# Stepwise mutation of a minibinder against ribosomal protein uS15

The target was the bacterial small ribosomal subunit protein uS15.

Target sequence: MIKEQKKITEEFKHHPTDSGSTEVQIIALTDRIAQLNEHAKTNKKDYSSKFGLLKMVSKRRKLIKYLKNNNQAAYSSLLPKIGLKK

Starting binder sequence: DDDDDDAEEIEEIIARLERIAKKFGIKKKFIKEIKAAAVNLLEKLFDADDDDDDIEEAARALIRSAASFFRRNGGDRDSLDDFINLLLEALIN

All structures and effects described here were predicted by computation, and none was measured in a binding experiment.

## The binder's central loop and the target's lysine-rich helix

In step 1, the binder mutation D50→P was predicted to be beneficial. D50, in the loop between binder helices 2 and 3, had only grazed target K62, whereas proline rested against target S58. A hydrogen bond from the backbone of binder A48 to K62 was lost. Proline restricts the backbone and adds a small nonpolar surface, and either property may have outweighed that loss. The variant became the best design so far.

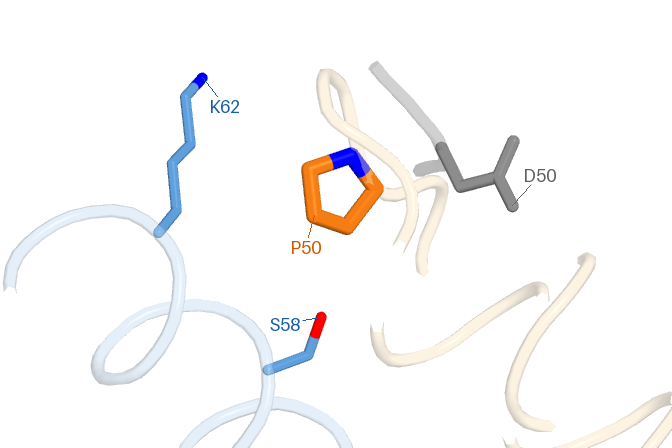
D50→P is shown near target S58 and K62, with the old side chain in gray, the new one in orange and target residues in blue. Only one of the repeated predictions is pictured each time, with dashes for its possible hydrogen bonds; a bond that most other predictions lack is treated as absent in the text.

Step 2 introduced L88→D in binder helix 4, and computed binding went down sharply. Leucine had lain against target K50. Aspartate kept that contact and added a salt bridge to it, while binder P50 lost touch with target S58. Position 88 lies near the target's hydrophobic F51 and L54, so the ion pair probably could not repay the cost of stripping water from a carboxylate and giving up nonpolar surface. L88 was retained.

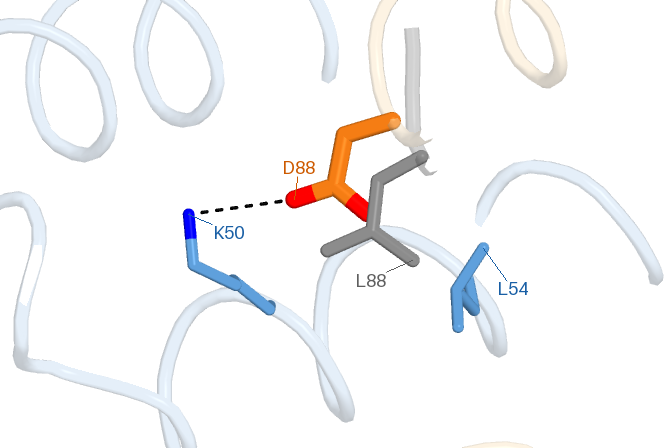
L88→D is shown with target K50 and L54.

In step 3, F46→D in binder helix 2 had a negative predicted effect. The phenyl ring had rested on target R61, and aspartate instead formed salt bridges with R61 and K65. Binder D6 lost its own bridges to those same residues, and P50 again left S58. New contacts from binder I55 to target L54 and from binder E89 to target K41 did not make up the difference. The added acid apparently just took over the partners of an existing one, at the cost of an aromatic contact, and it was not adopted.

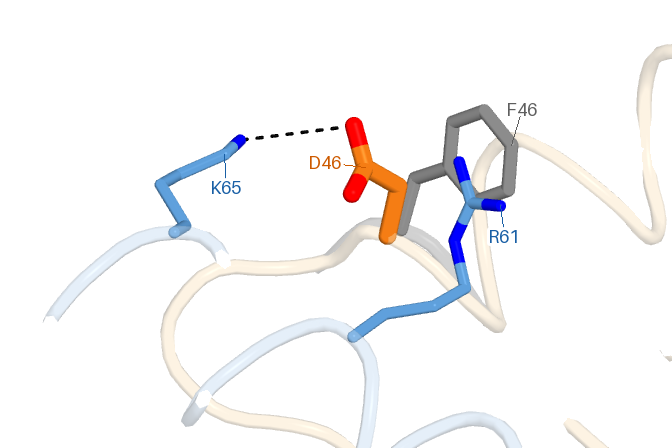
F46→D is shown with target R61 and K65.

Step 4 combined F46→I with A59→K in binder helix 3, and predicted affinity was much lower. F46 had contacted target R61 and A59 had contacted target F51, but the variant could not be placed reliably on the target, so its contacts are unknown. Losing the ring may have mattered, as may forcing a long cationic side chain against F51 on an already basic surface. The two effects could not be separated, and both mutations were discarded.

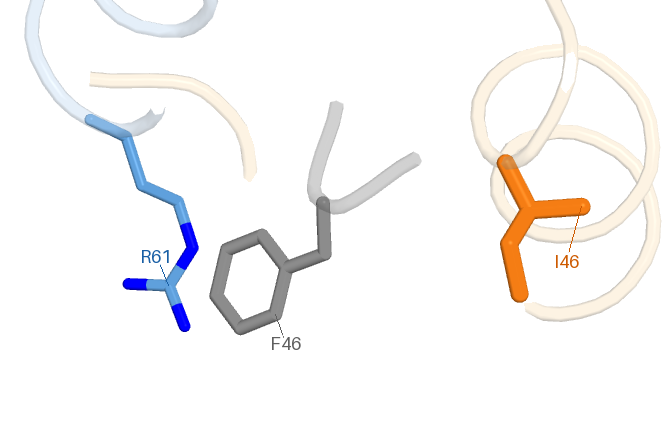
F46→I is shown with target R61, with the variant laid onto the pose of the earlier design.

Step 5 paired D6→E with E9→A in binder helix 1 and was predicted to be neutral. D6 had formed salt bridges with target R61 and K65, and E9 with R61. Afterwards E6 reached only K65, and A9 had no persistent partner. These ion pairs to R61 therefore seemed dispensable, perhaps because exposed charges are nearly as well satisfied by water. The best design so far was unchanged.

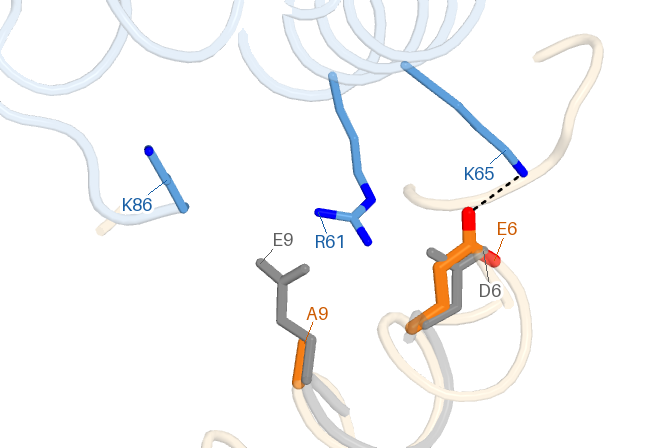
D6→E and E9→A are shown with target R61, K65 and K86.

## Binder helix 4 and the surface around target K50

With L88→F in step 6, computed binding went up. Where leucine had touched only target K50, phenylalanine reached K50, F51 and L54, and binder L41 also came into contact with L54. The larger ring plausibly filled the space between the aliphatic part of the lysine and the hydrophobic residues beside it, without bringing in a polar group as aspartate had. F88 was carried forward with P50.

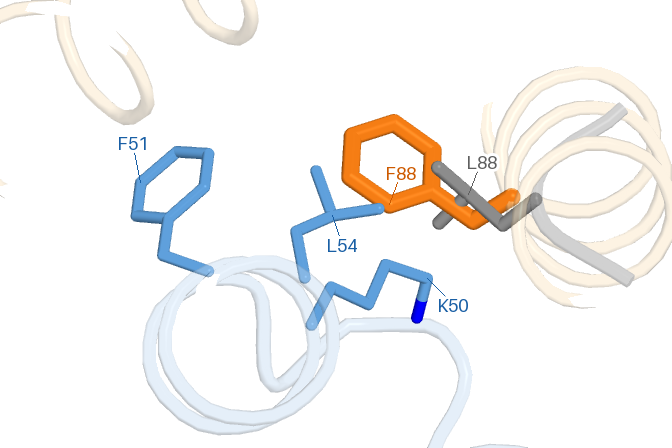
L88→F is shown with target K50, F51 and L54.

Step 7 made the mutation F88→Y, which was predicted to be strongly deleterious. Tyrosine stayed against target K50 and L54 but no longer met F51. Binder I55 lost its contact with target K55, although binder E89 gained a salt bridge to target K41. Since tyrosine differs only by a hydroxyl, the site probably lacks either room or a hydrogen-bonding partner for that group. Together with the aspartate result, this suggested that position 88 needs a wholly nonpolar side chain, and F88 stayed.

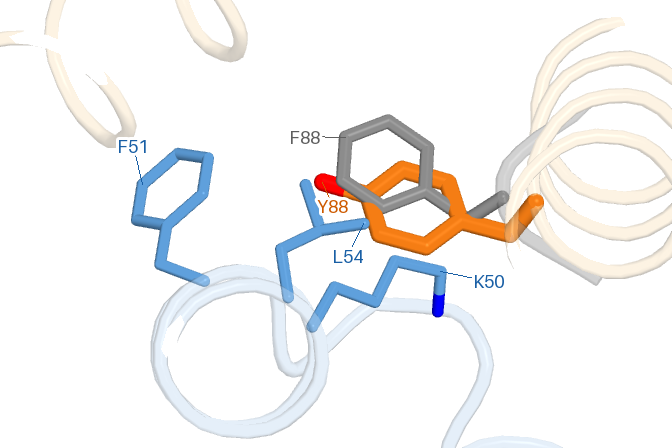
F88→Y is shown with target K50, F51 and L54.

In step 8, N85→Q left predicted affinity essentially unchanged. Asparagine had both leaned on target K50 and hydrogen-bonded to it. The longer glutamine preserved the hydrogen bond but leaned on target K44 instead. Either amide evidently could serve between these lysines, and N85 was kept.

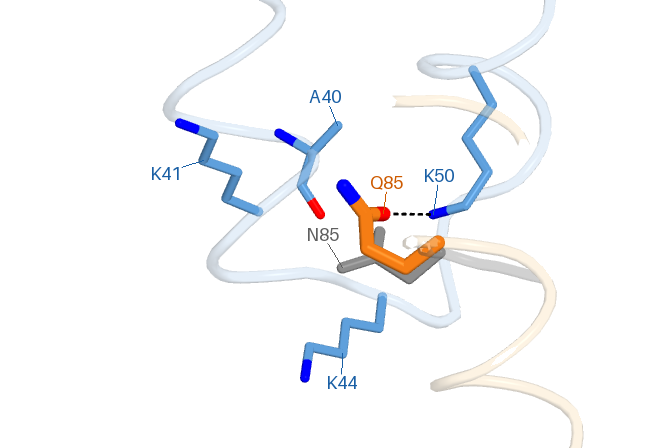
N85→Q is shown with target A40, K41, K44 and K50.

## The loop near target K62 and the borders of the hydrophobic patch

Step 9 reversed a charge in the binder's central loop with D49→R, and the predicted effect was negligible. The salt bridge from D49 to target K62 disappeared, arginine found no stable partner, and binder P50 lost its contact with target S58. The bridge thus appeared to contribute little. The result also hinted that proline's earlier benefit owed more to loop shape than to touching S58. D49 was retained.

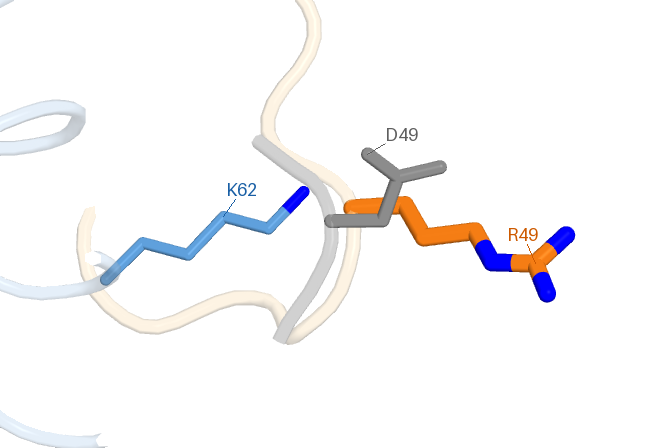
D49→R is shown with target K62.

In step 10, P50→D was combined with N85→Y, and computed binding went down. Position 50 exchanged its contact with target S58 for a backbone hydrogen bond to target K62, and binder A48 regained its own bond to K62. Y85 lay against target A40, K41 and K44, giving up the hydrogen bond to K50. Binder D49 lost its bridge to K62, and binder I55 its contact with target K55. Undoing the favorable proline could account for the decline, so the effect of tyrosine itself remained uncertain. Neither mutation was kept.

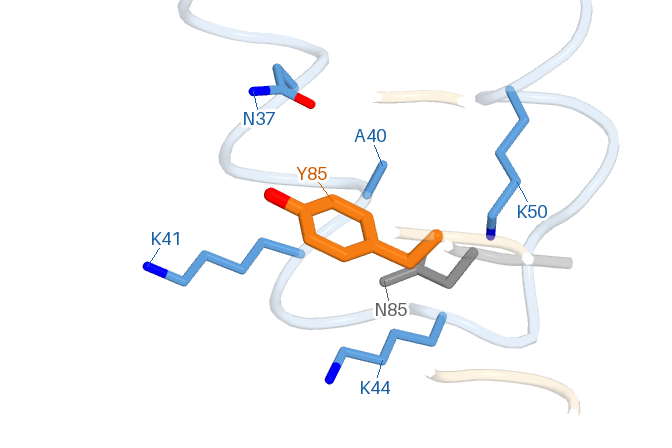
N85→Y is shown with target N37, A40, K41, K44 and K50.

The pairing of L41→I in binder helix 2 with I92→T in helix 4, in step 11, was predicted to be deleterious. L41 had sat against target L54, which isoleucine only brushed. I92 had contacted target N37, L53 and V57, while threonine contacted L53, L54 and V57. Looser packing at L54 and a hydroxyl among aliphatic side chains were both plausible causes, but neither was tested alone. L41 and I92 remained.

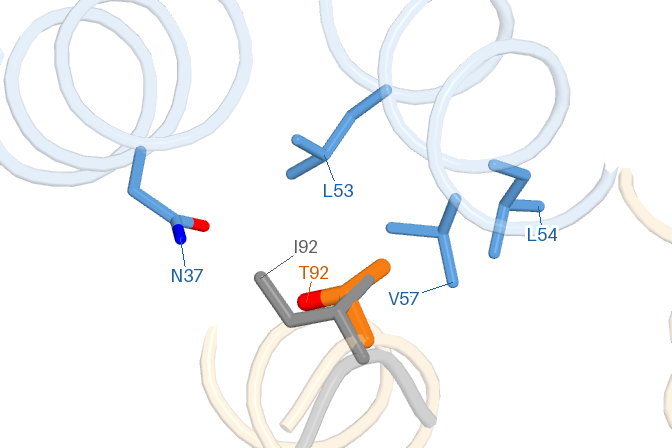
I92→T is shown with target N37, L53, L54 and V57.

Step 12 introduced A59→G and A90→V, with a neutral predicted effect. Removing the methyl group at binder position 59 left only a marginal contact with target F51. Position 90 made no lasting contact as either residue, and binder E89 gained a hydrogen bond to target N37. The alanine's contact with F51 seemed to be minor, unless another change offset its loss. The pair was not adopted.

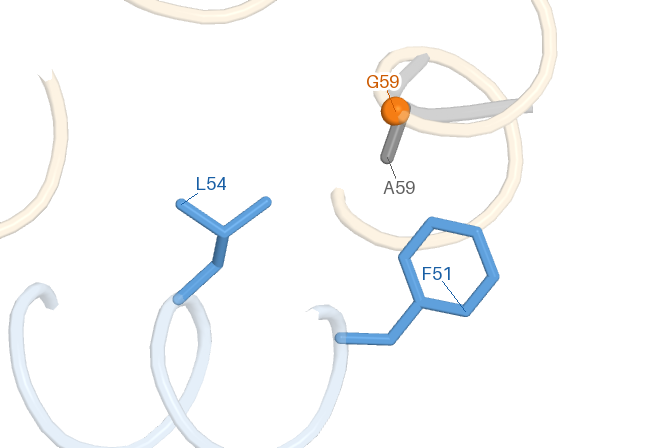
A59→G is shown with target F51 and L54.

## The charged rim and the target's F51–L54 face

In step 13, D6→Q made no appreciable difference to computed binding. The salt bridges from binder D6 to target R61 and K65 gave way to glancing contacts with both. In agreement with step 5, these bridges appeared to add little. This also suggested that the decline in step 3 came more from replacing F46 than from displacing D6. The aspartate was kept.

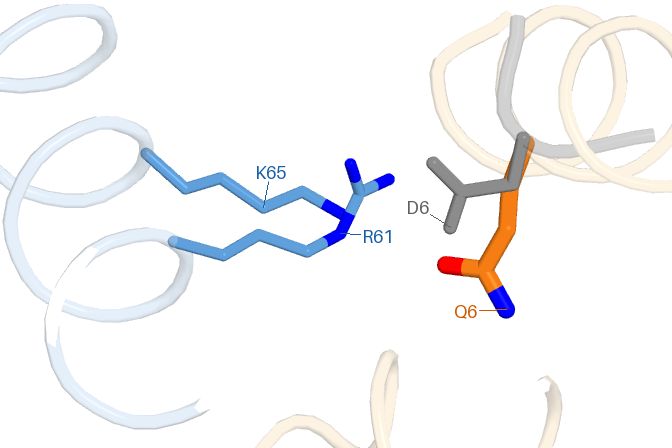
D6→Q is shown with target R61 and K65.

Step 14 combined L45→I in binder helix 2 with E89→Q in helix 4, and predicted affinity was higher. I45 reproduced the contacts of leucine, lying against target L54 and S58 with a backbone hydrogen bond to S58. Q89 stayed against target K41, as glutamate had, and added a hydrogen bond to target N37. The branched isoleucine may have fitted more snugly, or the neutral amide may have suited its site better than a charge. Neither could be credited alone, and both were incorporated into the best design so far.

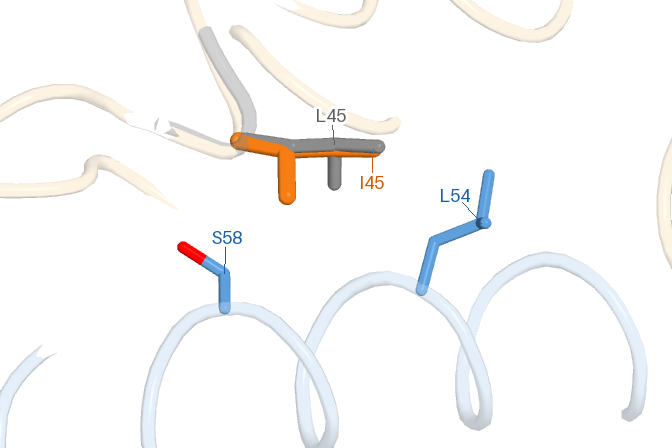
L45→I is shown with target L54 and S58.

In step 15, D76→S and D78→E were together predicted to be neutral. Binder position 76, in the loop before helix 4, had no steady partner before or after. E78 did not maintain the salt bridge from D78 to target K45, and binder D81 went from an ion pair with K45 to a simple contact. Pairing with this target loop lysine therefore also appeared dispensable. The mutations were not carried forward.

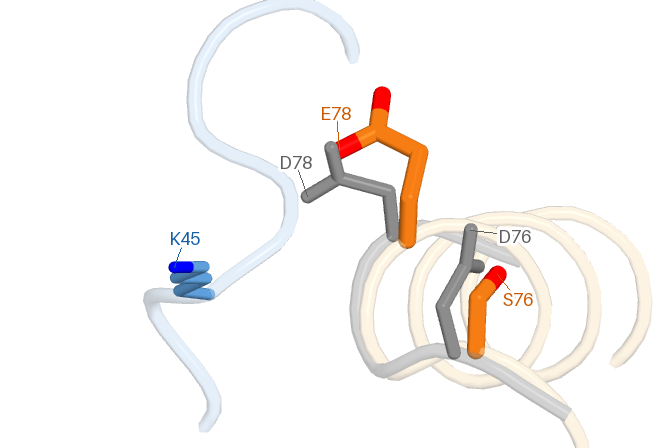
D78→E and D76→S are shown with target K45.

With I63→V in binder helix 3, in step 16, computed binding stayed about level. Isoleucine had rested on target Y47 and F51, whereas the shorter valine only skimmed Y47. The contacts did not explain why this loss was tolerated, and I63 was retained.

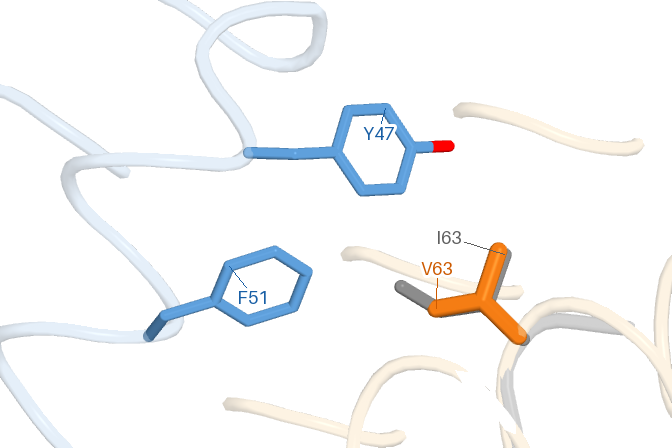
I63→V is shown with target Y47 and F51.

## The resulting interface

The best design overall came from step 14 and carried L45→I, D50→P, L88→F and E89→Q. Its predicted binding was much stronger than that of the starting design, and its interface was modelled with confidence.

Final binder sequence: DDDDDDAEEIEEIIARLERIAKKFGIKKKFIKEIKAAAVNLLEKIFDADPDDDDIEEAARALIRSAASFFRRNGGDRDSLDDFINLLFQALIN

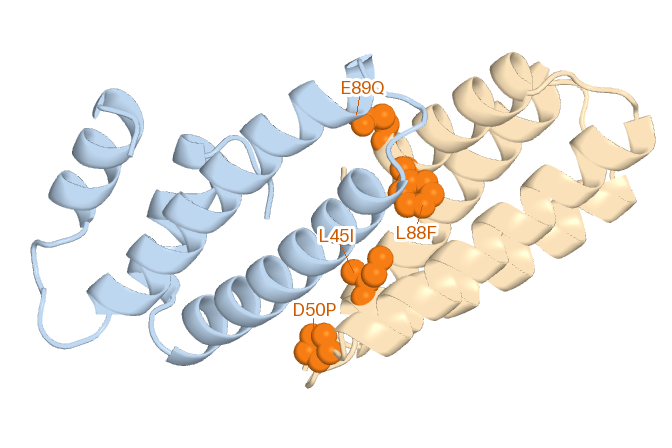
The whole final complex is shown with the target in pale blue, the binder in pale orange and the side chains that differ from the start as orange spheres.

The predictions favored close nonpolar coverage of target F51, L53, L54 and V57 and the adjoining side chain of K50. The clearest preference was for phenylalanine at binder position 88. Aliphatic residues at 41, 45, 55, 91 and 92 completed this patch in the model, although none was mutated alone. Beyond it, the predictions favored phenylalanine at 46 against target R61 and proline at loop position 50. An amide of either length suited position 85 beside target K50, and Q89 near target N37 was favored in combination with I45.

Acidic binder residues complemented the target's basic rim, but the salt bridges tested at positions 6, 9, 49, 78 and 81 could be lost with little predicted effect. The predictions argued against trading a hydrophobic contact for a new salt bridge, as at 46 and 88, and against adding even a hydroxyl to the ring at 88. The combinations I46 with K59, D50 with Y85, and I41 with T92 were also disfavored.